The target is deoxycytidine triphosphate deaminase from unclassified Caudoviricetes.

Target sequence: MLNDITIEQCVDHQDLILPYTEKQLNPNSYDVTLQDTIIIFTSDVEDCYCYADGGDHTLHGVRTESVKIDGHYMLQPGQFVLGATVEKISLPDNMMARFDGKSSLGRLGLCTHVTAGFIDAGFIGTITVELKNENSFPIMLKPGMRIGQVSFEYLNAAAAKPYGMVGHYQNQHAPQPAVEV

Starting minibinder sequence: GSKRIERAINFLINLLLQSPSQKGYVIQIFANQLRKRAGVSDEEVKEIAEKLESMSPREAADYIEELYQKYLN

Co-folded model of the target and the binder:
């Protein structure tokens, strides 16, 4: 796991994280912030559902809407939205990353990822975050709030199939819903 | 200046223009670059940040470019 010194060296030599400030650097991770675009899920019909099987997925009666937050967004109890980090990461083919939430947000009932935050070697882009309000009252989201943290690890060697060769979300700059394979 | 700092400043300018609501965040990162890399005094950095906050996103982007050329190369 990279420490603060090595993270900053990789920023200086490889643009590992853009934008960068040492004020967001932890001993072995980097705090990332929420961008102003979110994706909201809405229903057109009462019998809407989502289905996923392997690489396929279906939204029956469910729409997504991209929304720019102006000031703040009140994430309602039980509401799920997609967001993304302001920060773009650029991983070489021998480095992976992990996205993790912050304990202060978790204690307020804000989930910031639903599954593992594995980011494959060679990934370049912003990180999609999966925001769920698990509390019984609204949670305020503001653009630029610290939404999570990223840690970095070298692989034992460069990946034979890095993300740029096989990935679906390369060079993303905004939150994106799941895509079909 | 180095190509790394140029790319970092261009990223901030693009972020500001694409996401104007994040102007405050862009200004704080840019102000830190002026202080850390160009040695601009805390008082002058504060004055620059306040001026940037009062500008439109387009005006602020143009002023950041001007300040980059002046202080950061």
């Amino acid at each position: 796991m990279l420490n603060d010194i090595t993270i900053e060296q990789c920023v200086d030599h490889q643009d590992l994280i853009l934008p960068y400030t040492e004020k967001q650097l932890n001993p072995n991770s980097y705090d990332v912030t929420l961008q102003d675009t979110i994706i909201i899920f809405t229903s057109d019909v009462e019998d809407c559902y989502c289905y996923a099987d392997g690489g396929d997925h279906t939204l029956h009666g469910v729409r997504t809407e991209s929304v720019k937050i102006d000031g703040h967004y009140m994430l309602q109890p039980g509401q799920f939205v997609l967001g993304a980090t302001v920060e773009k990461i650029s991983l070489p083919d021998n480095m992976m990353a992990r996205f993790d939430g912050k304990s202060s947000l978790g204690r307020l009932g804000l989930c910031t990822h639903v599954t593992a935050g594995f980011i494959d070697a060679g990934f370049i882009g912003t990180i999609t975050v999966e925001l769920k309000n698990e509390n019984s009252f609204p949670i305020m989201l503001k653009p630029g709030m610290r939404i999570g943290q990223v840690s970095f690890e070298y692989l034992n060697a460069a990946a034979a199939k890095p993300y740029g060769m096989v990935g679906h979300y390369q060079n993303q700059h905004a939150p994106q819903p799941a895509v079909e394979v | 200046g180095s190509k790394r700092i140029e790319r970092a400043i261009n990223f901030l300018i693009n972020l500001l223009l694409q996401s104007p609501s994040q102007k405050g965040y862009v200004i704080q990162i840019f102000a830190n670059q002026l202080r850390k890399r160009a040695g601009v005094s805390d008082e002058e950095v504060k004055e620059i940040a306040e001026k940037l906050e009062s500008m439109s996103p387009r005006e602020a982007a143009d002023y950041i470019e001007e300040l980059y050329q002046k202080y950061l190369n």

All structures and binding effects described here were computed, not measured.

The first candidate was R7K/Q22A/I29L. Binder R7 had formed a salt bridge with target D15, Q22 had rested against target Q35 and D36, and I29 against target P19 and T21. With these changes, predicted affinity fell far below the starting design's. No reliable complex emerged, so the responsible change could not be identified.

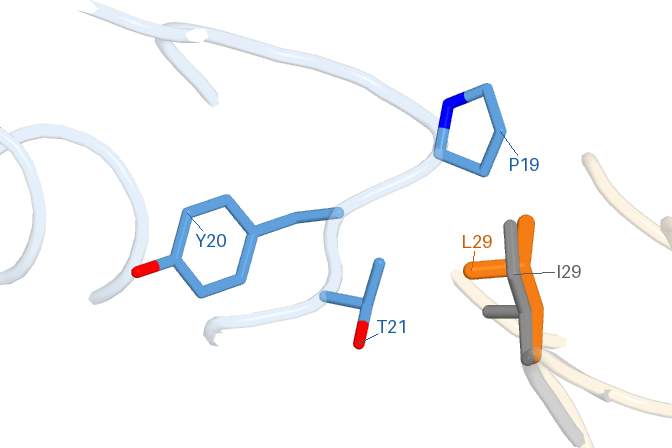
I29L overlaid on the earlier pose, with the old side chain gray, the new one orange and target P19, Y20 and T21 blue. Each close-up shows one of several predicted models, with close polar atoms joined by dashes; the text follows the consensus of the predictions, so the two can differ.

V26A shortened a helix 2 residue with no lasting target contact. Here is what it did: it left predicted affinity about the same, and was not kept. The alanine was equally uninvolved, and a hydrogen bond lost between binder S19 and target K68 apparently mattered little.

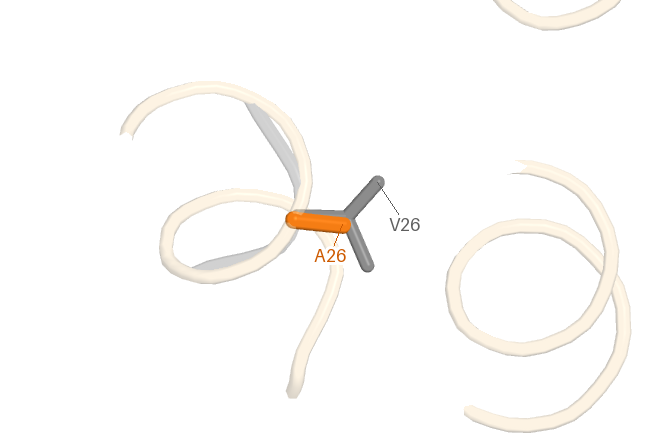
V26A, with no target residue near enough to draw.

N32E replaced a helix 2 asparagine that hydrogen-bonded to target E22. The change increased predicted affinity, and this candidate became the running best. The glutamate hydrogen-bonded to target T21 and formed a salt bridge with target K23. That charge pairing probably outweighed losses elsewhere, including the bridge from binder R4 to target D12.

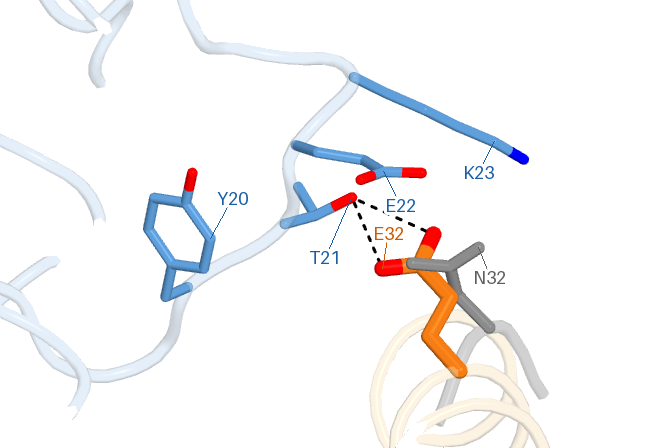
N32E beside target Y20, T21, E22 and K23.

V26A/K36R/R37K combined the alanine with changes to binder K36 and R37, which bridged to target E8 and D12 respectively. Taken together, they appeared to disfavor binding strongly in the prediction. Both positive charges were preserved, and there was no trustworthy pose to explain the drop.

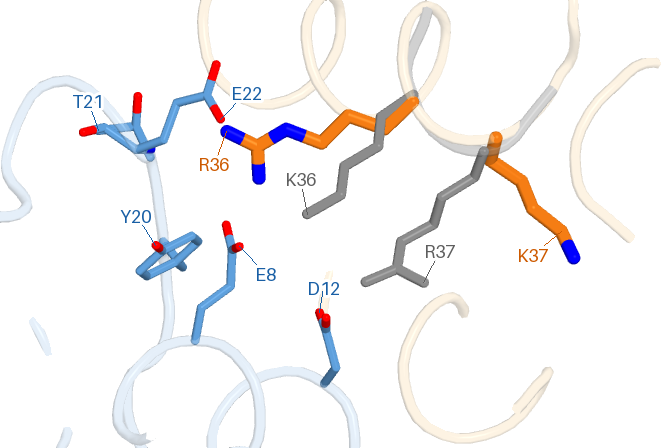
K36R/R37K overlaid on the earlier pose, near target E8, D12, Y20 and E22.

In F11K/Y25V/Q28W, the original F11 lay against target L18, P19 and K88, while Q28 grazed target T21 and K23. Binder Y25 touched target P19 and hydrogen-bonded to target Q24 and E87. These changes yielded a far looser predicted binder that could not be placed reliably. Removing two aromatic rings from the interface was a plausible cause.

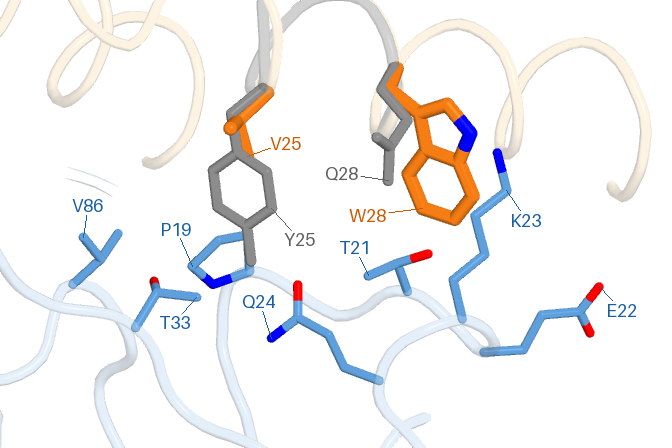
Y25V/Q28W overlaid on the earlier pose, near target P19, T21, K23, Q24 and V86.

R7H/L12I/Q22K altered the arginine paired with target D15, a leucine brushing target P19, and a loop glutamine skimming target L34, V86, P143 and G144. So modified, the binder's computed affinity fell sharply. It adopted a different pose, with H7 hydrogen-bonded to target D15, I12 disengaged and K22 against target H173. Lysine may have suited the loop's largely nonpolar site poorly.

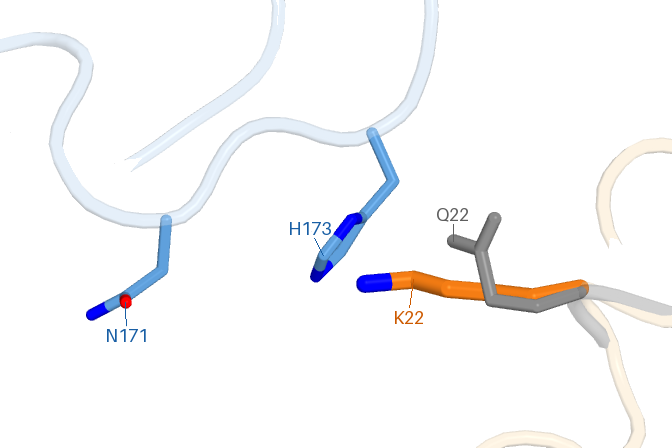
Q22K near target N171 and H173, with the old binder overlaid on the new pose.

I29V trimmed a helix 2 side chain resting on target P19. Its effect was to lower predicted affinity. Valine still reached the proline, but binder Y25 stopped packing against target Q24, so the smaller residue may have subtly changed how the helix sat.

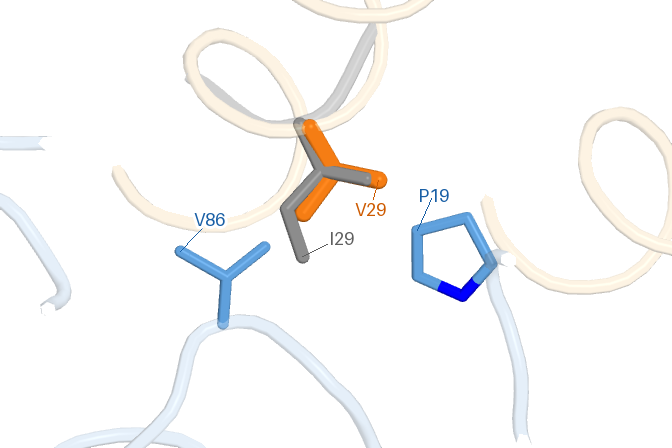
I29V near target P19 and V86, with the old binder overlaid on the new pose.

R4K/Y25K/R37H replaced the tyrosine bonded to target Q24 and E87, along with two arginines: R4 touched target H13, D15 and the D12 backbone, and R37 bridged to target D12. The changes decreased modelled affinity. Binder K4 paired with target D12, and K25 bridged to target E87 while hydrogen-bonding to target Q24 and T33. However, H37 made no lasting contact and binder K36 lost target E8. The new polar contacts apparently could not repay the missing ring and salt bridges.

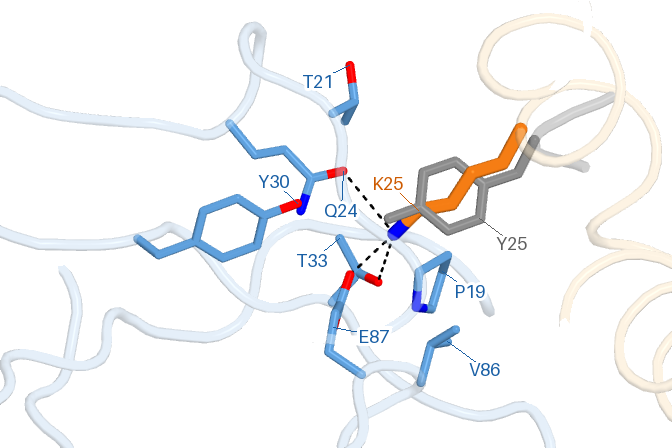
Y25K among target P19, Q24, T33, V86 and E87.

Next came Q18E/Q22L/K36R. Binder Q18 had a backbone hydrogen bond to target K68, Q22 only skimmed the patch around target V86 and P143, and K36 paired with target E8. As a set, the changes were predicted to favor binding and were carried forward. E18 kept the backbone bond, L22 settled against target V86 and P143, and R36 bridged to both target E8 and E22. Binder Y25 also gained packing against target T33 and V86, though it left target P19. Leucine's fit to a nonpolar patch and arginine's reach between two acids may both have helped.

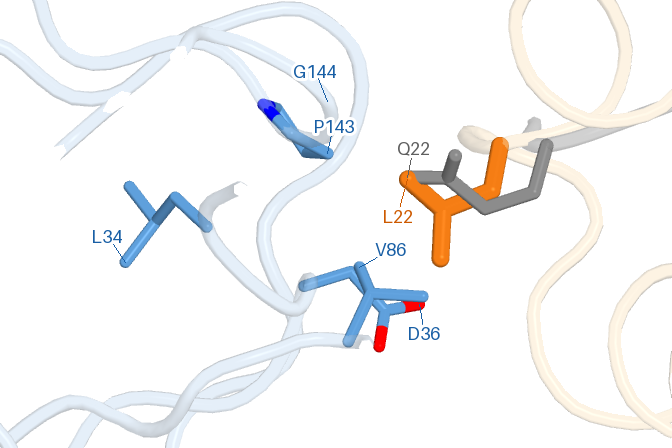
Q22L beside target L34, D36, V86, P143 and G144.

In I13R/I29V/Q33L/R37K, the old I13 had no stable partner, I29 covered target P19 and T21, Q33 brushed target Y20, and R37 paired with target D12. Applied together, they yielded a tighter predicted binder, the new running best. R13 and L33 made no lasting contact, V29 retained target T21, and K37 only grazed target D12. Binder S21 gained target P143, and Y25 traded target Q24 for P19. These contacts did not clearly explain the gain, particularly as I29V alone had been unfavorable.

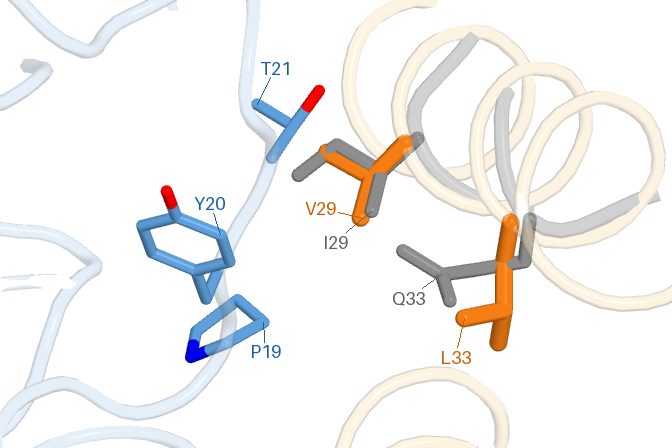
I29V/Q33L beside target P19, Y20 and T21.

E18G/S19K/E32A changed the residue with a backbone bond to target K68, the serine bonded to target D36, and the glutamate lying against target K23 near E22. With this modification, predicted affinity fell steeply. G18 and K19 held no stable contacts, and A32 merely brushed target P19. Losing the hydrogen bonds around the end of helix 1 may have unseated the adjoining loop.

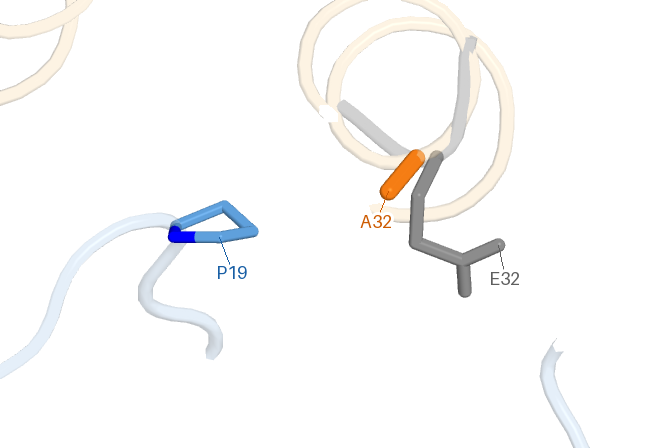
E32A near target P19, with the old binder overlaid on the new pose.

A8G/Y25T/R35F involved an alanine just reaching target L18, an arginine without a stable partner, and the tyrosine spanning target P19, T33 and V86 and bonded to E87. Here is what they did: they greatly lowered computed affinity. G8 and F35 engaged the target as little as their predecessors, while T25 only grazed target G144. Threonine was probably too short to replace the ring, although glycine could also have weakened helix 1.

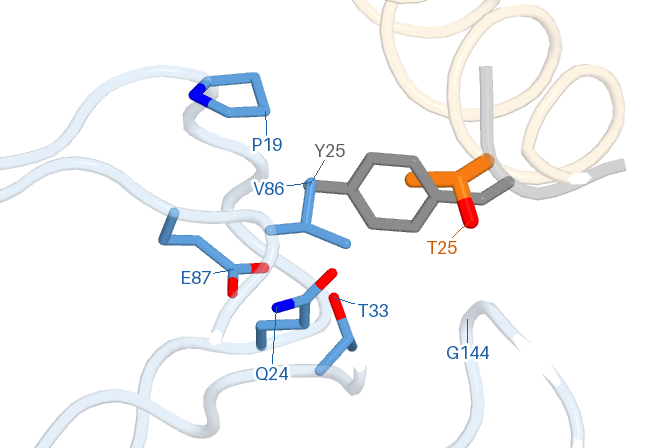
Y25T with target P19, T33, V86, E87 and G144.

D42E lengthened a helix 3 residue that had no regular target contact. The change did not appreciably alter predicted affinity and was dropped. Glutamate preserved the charge and also stayed off the interface, which likely explained the result.

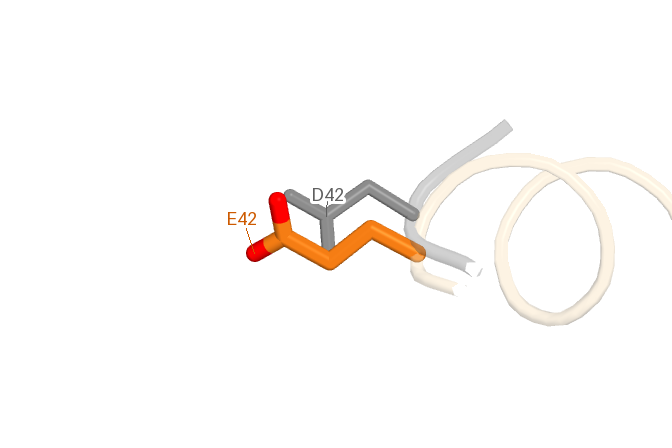
D42E, with no target residue within drawing distance.

R4T/F11W/S19Y/Y25L removed the same tyrosine, together with R4's bridge to target D12, the phenylalanine on target L18 and P19, and the serine bonded to target D36. Collectively, they were predicted to disfavor binding heavily. No dependable pose was found, perhaps because so many anchoring points were disturbed at once.

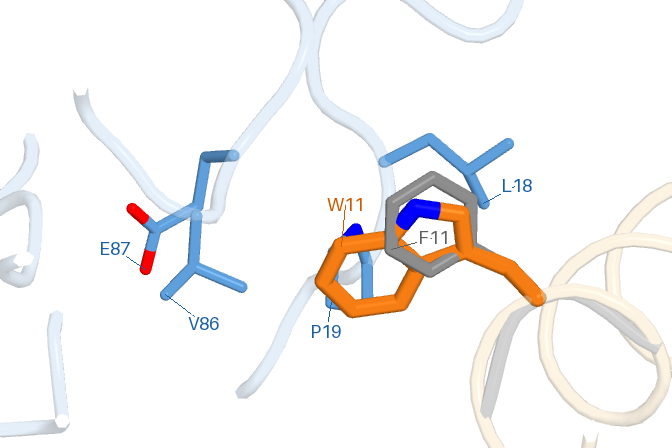
F11W overlaid on the earlier pose, near target L18, P19, V86 and E87.

F11W alone enlarged the helix 1 ring lying on target L18 and P19. It yielded a looser predicted binder than the running best. Tryptophan kept both contacts and added target V86, so lost contacts did not account for the result; its bulk may simply have fitted less comfortably.

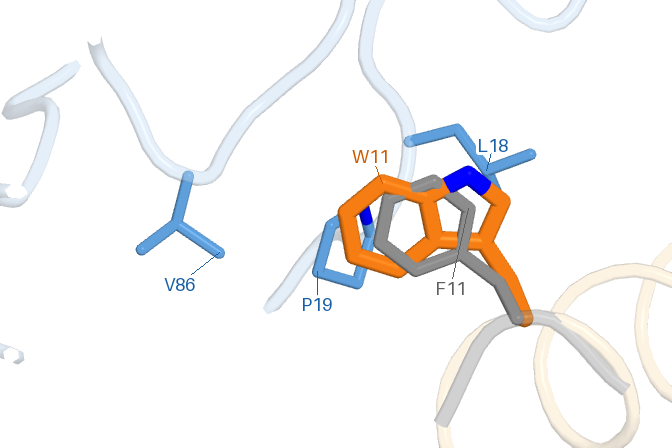
F11W against target L18, P19 and V86.

In S21D/L22W/Y25S, the old S21 bonded to the backbone of target I69, L22 covered target V86 and P143, and Y25 lay across target P19, T33 and V86. Through these changes, expected affinity fell a long way, and no convincing complex remained. Added charge and bulk in the loop, or the missing tyrosine ring, could each have contributed.

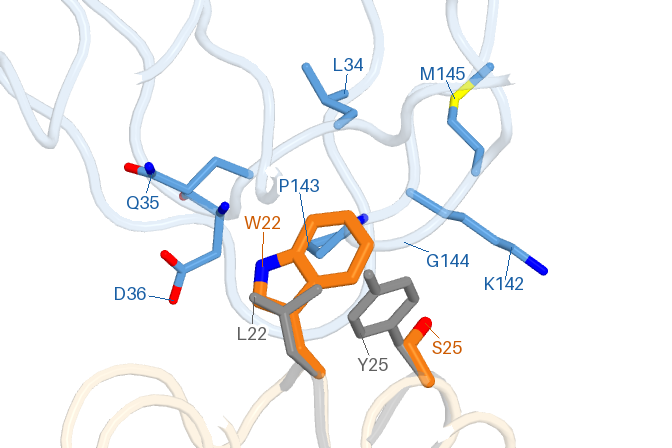
L22W/Y25S overlaid on the earlier pose, near target L34, D36, P143 and G144.

R4E/V26A/L67V reversed the charge of an arginine that bridged to target D12 and bonded to the target V11 backbone, and shortened noncontacting residues in helices 2 and 4. The effect was to raise predicted affinity, giving a new running best. E4 lay against target D12, H13 and D15, despite sharing the aspartates' charge. Binder G1 gained a backbone bond with target D12, S21 bonded to the target G71 backbone, and L22 reached target D36. A small reseating may have helped, but no single change could be credited.

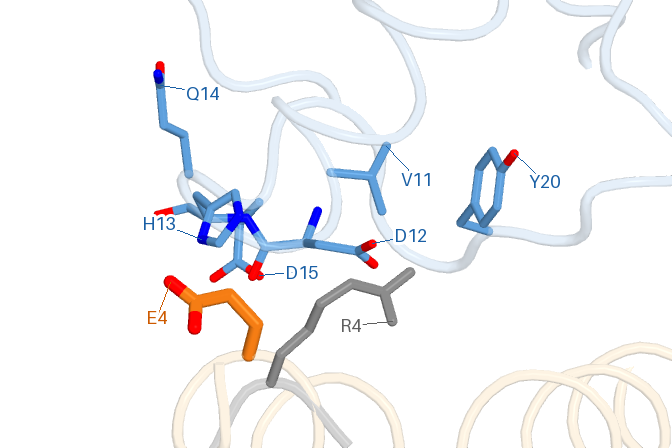
R4E near target V11, D12, H13 and D15.

That candidate was the best overall, with a confidently modelled interface and far better predicted binding than the start. It carried R4E/I13R/Q18E/Q22L/V26A/I29V/N32E/Q33L/K36R/R37K/L67V.

Final sequence: GSKEIERAINFLRNLLLESPSLKGYAIQVFAELLRRKAGVSDEEVKEIAEKLESMSPREAADYIEEVYQKYLN

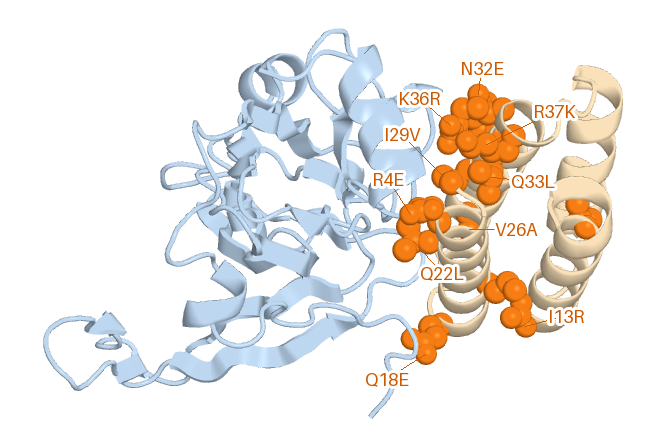
The final complex, with the target pale blue, the binder pale orange and side chains differing from the start as orange spheres.

The predictions favored a nonpolar center, with binder F11, L12 and L15 over target L18, P19 and V86, and binder L22 against target V86 and P143. Tyrosine at binder position 25 supplied both ring packing and a hydrogen bond to target E87. In the loop, the small polar S19 and S21 bonded to target D36 and the target backbone at I69 and G71. Around the edge, the favored charges were mostly complementary: binder R7 by target D15, R36 and K37 by target E8 and D12, and E32 by target K23. N32E was the only gain isolated to one change, and binder position 4 did not need a positive charge.

The predictions argued against tryptophan at binder position 11 and against shortening I29 on its own. Every candidate that replaced binder Y25, R7 or either loop serine also fared worse, although those changes always came with others.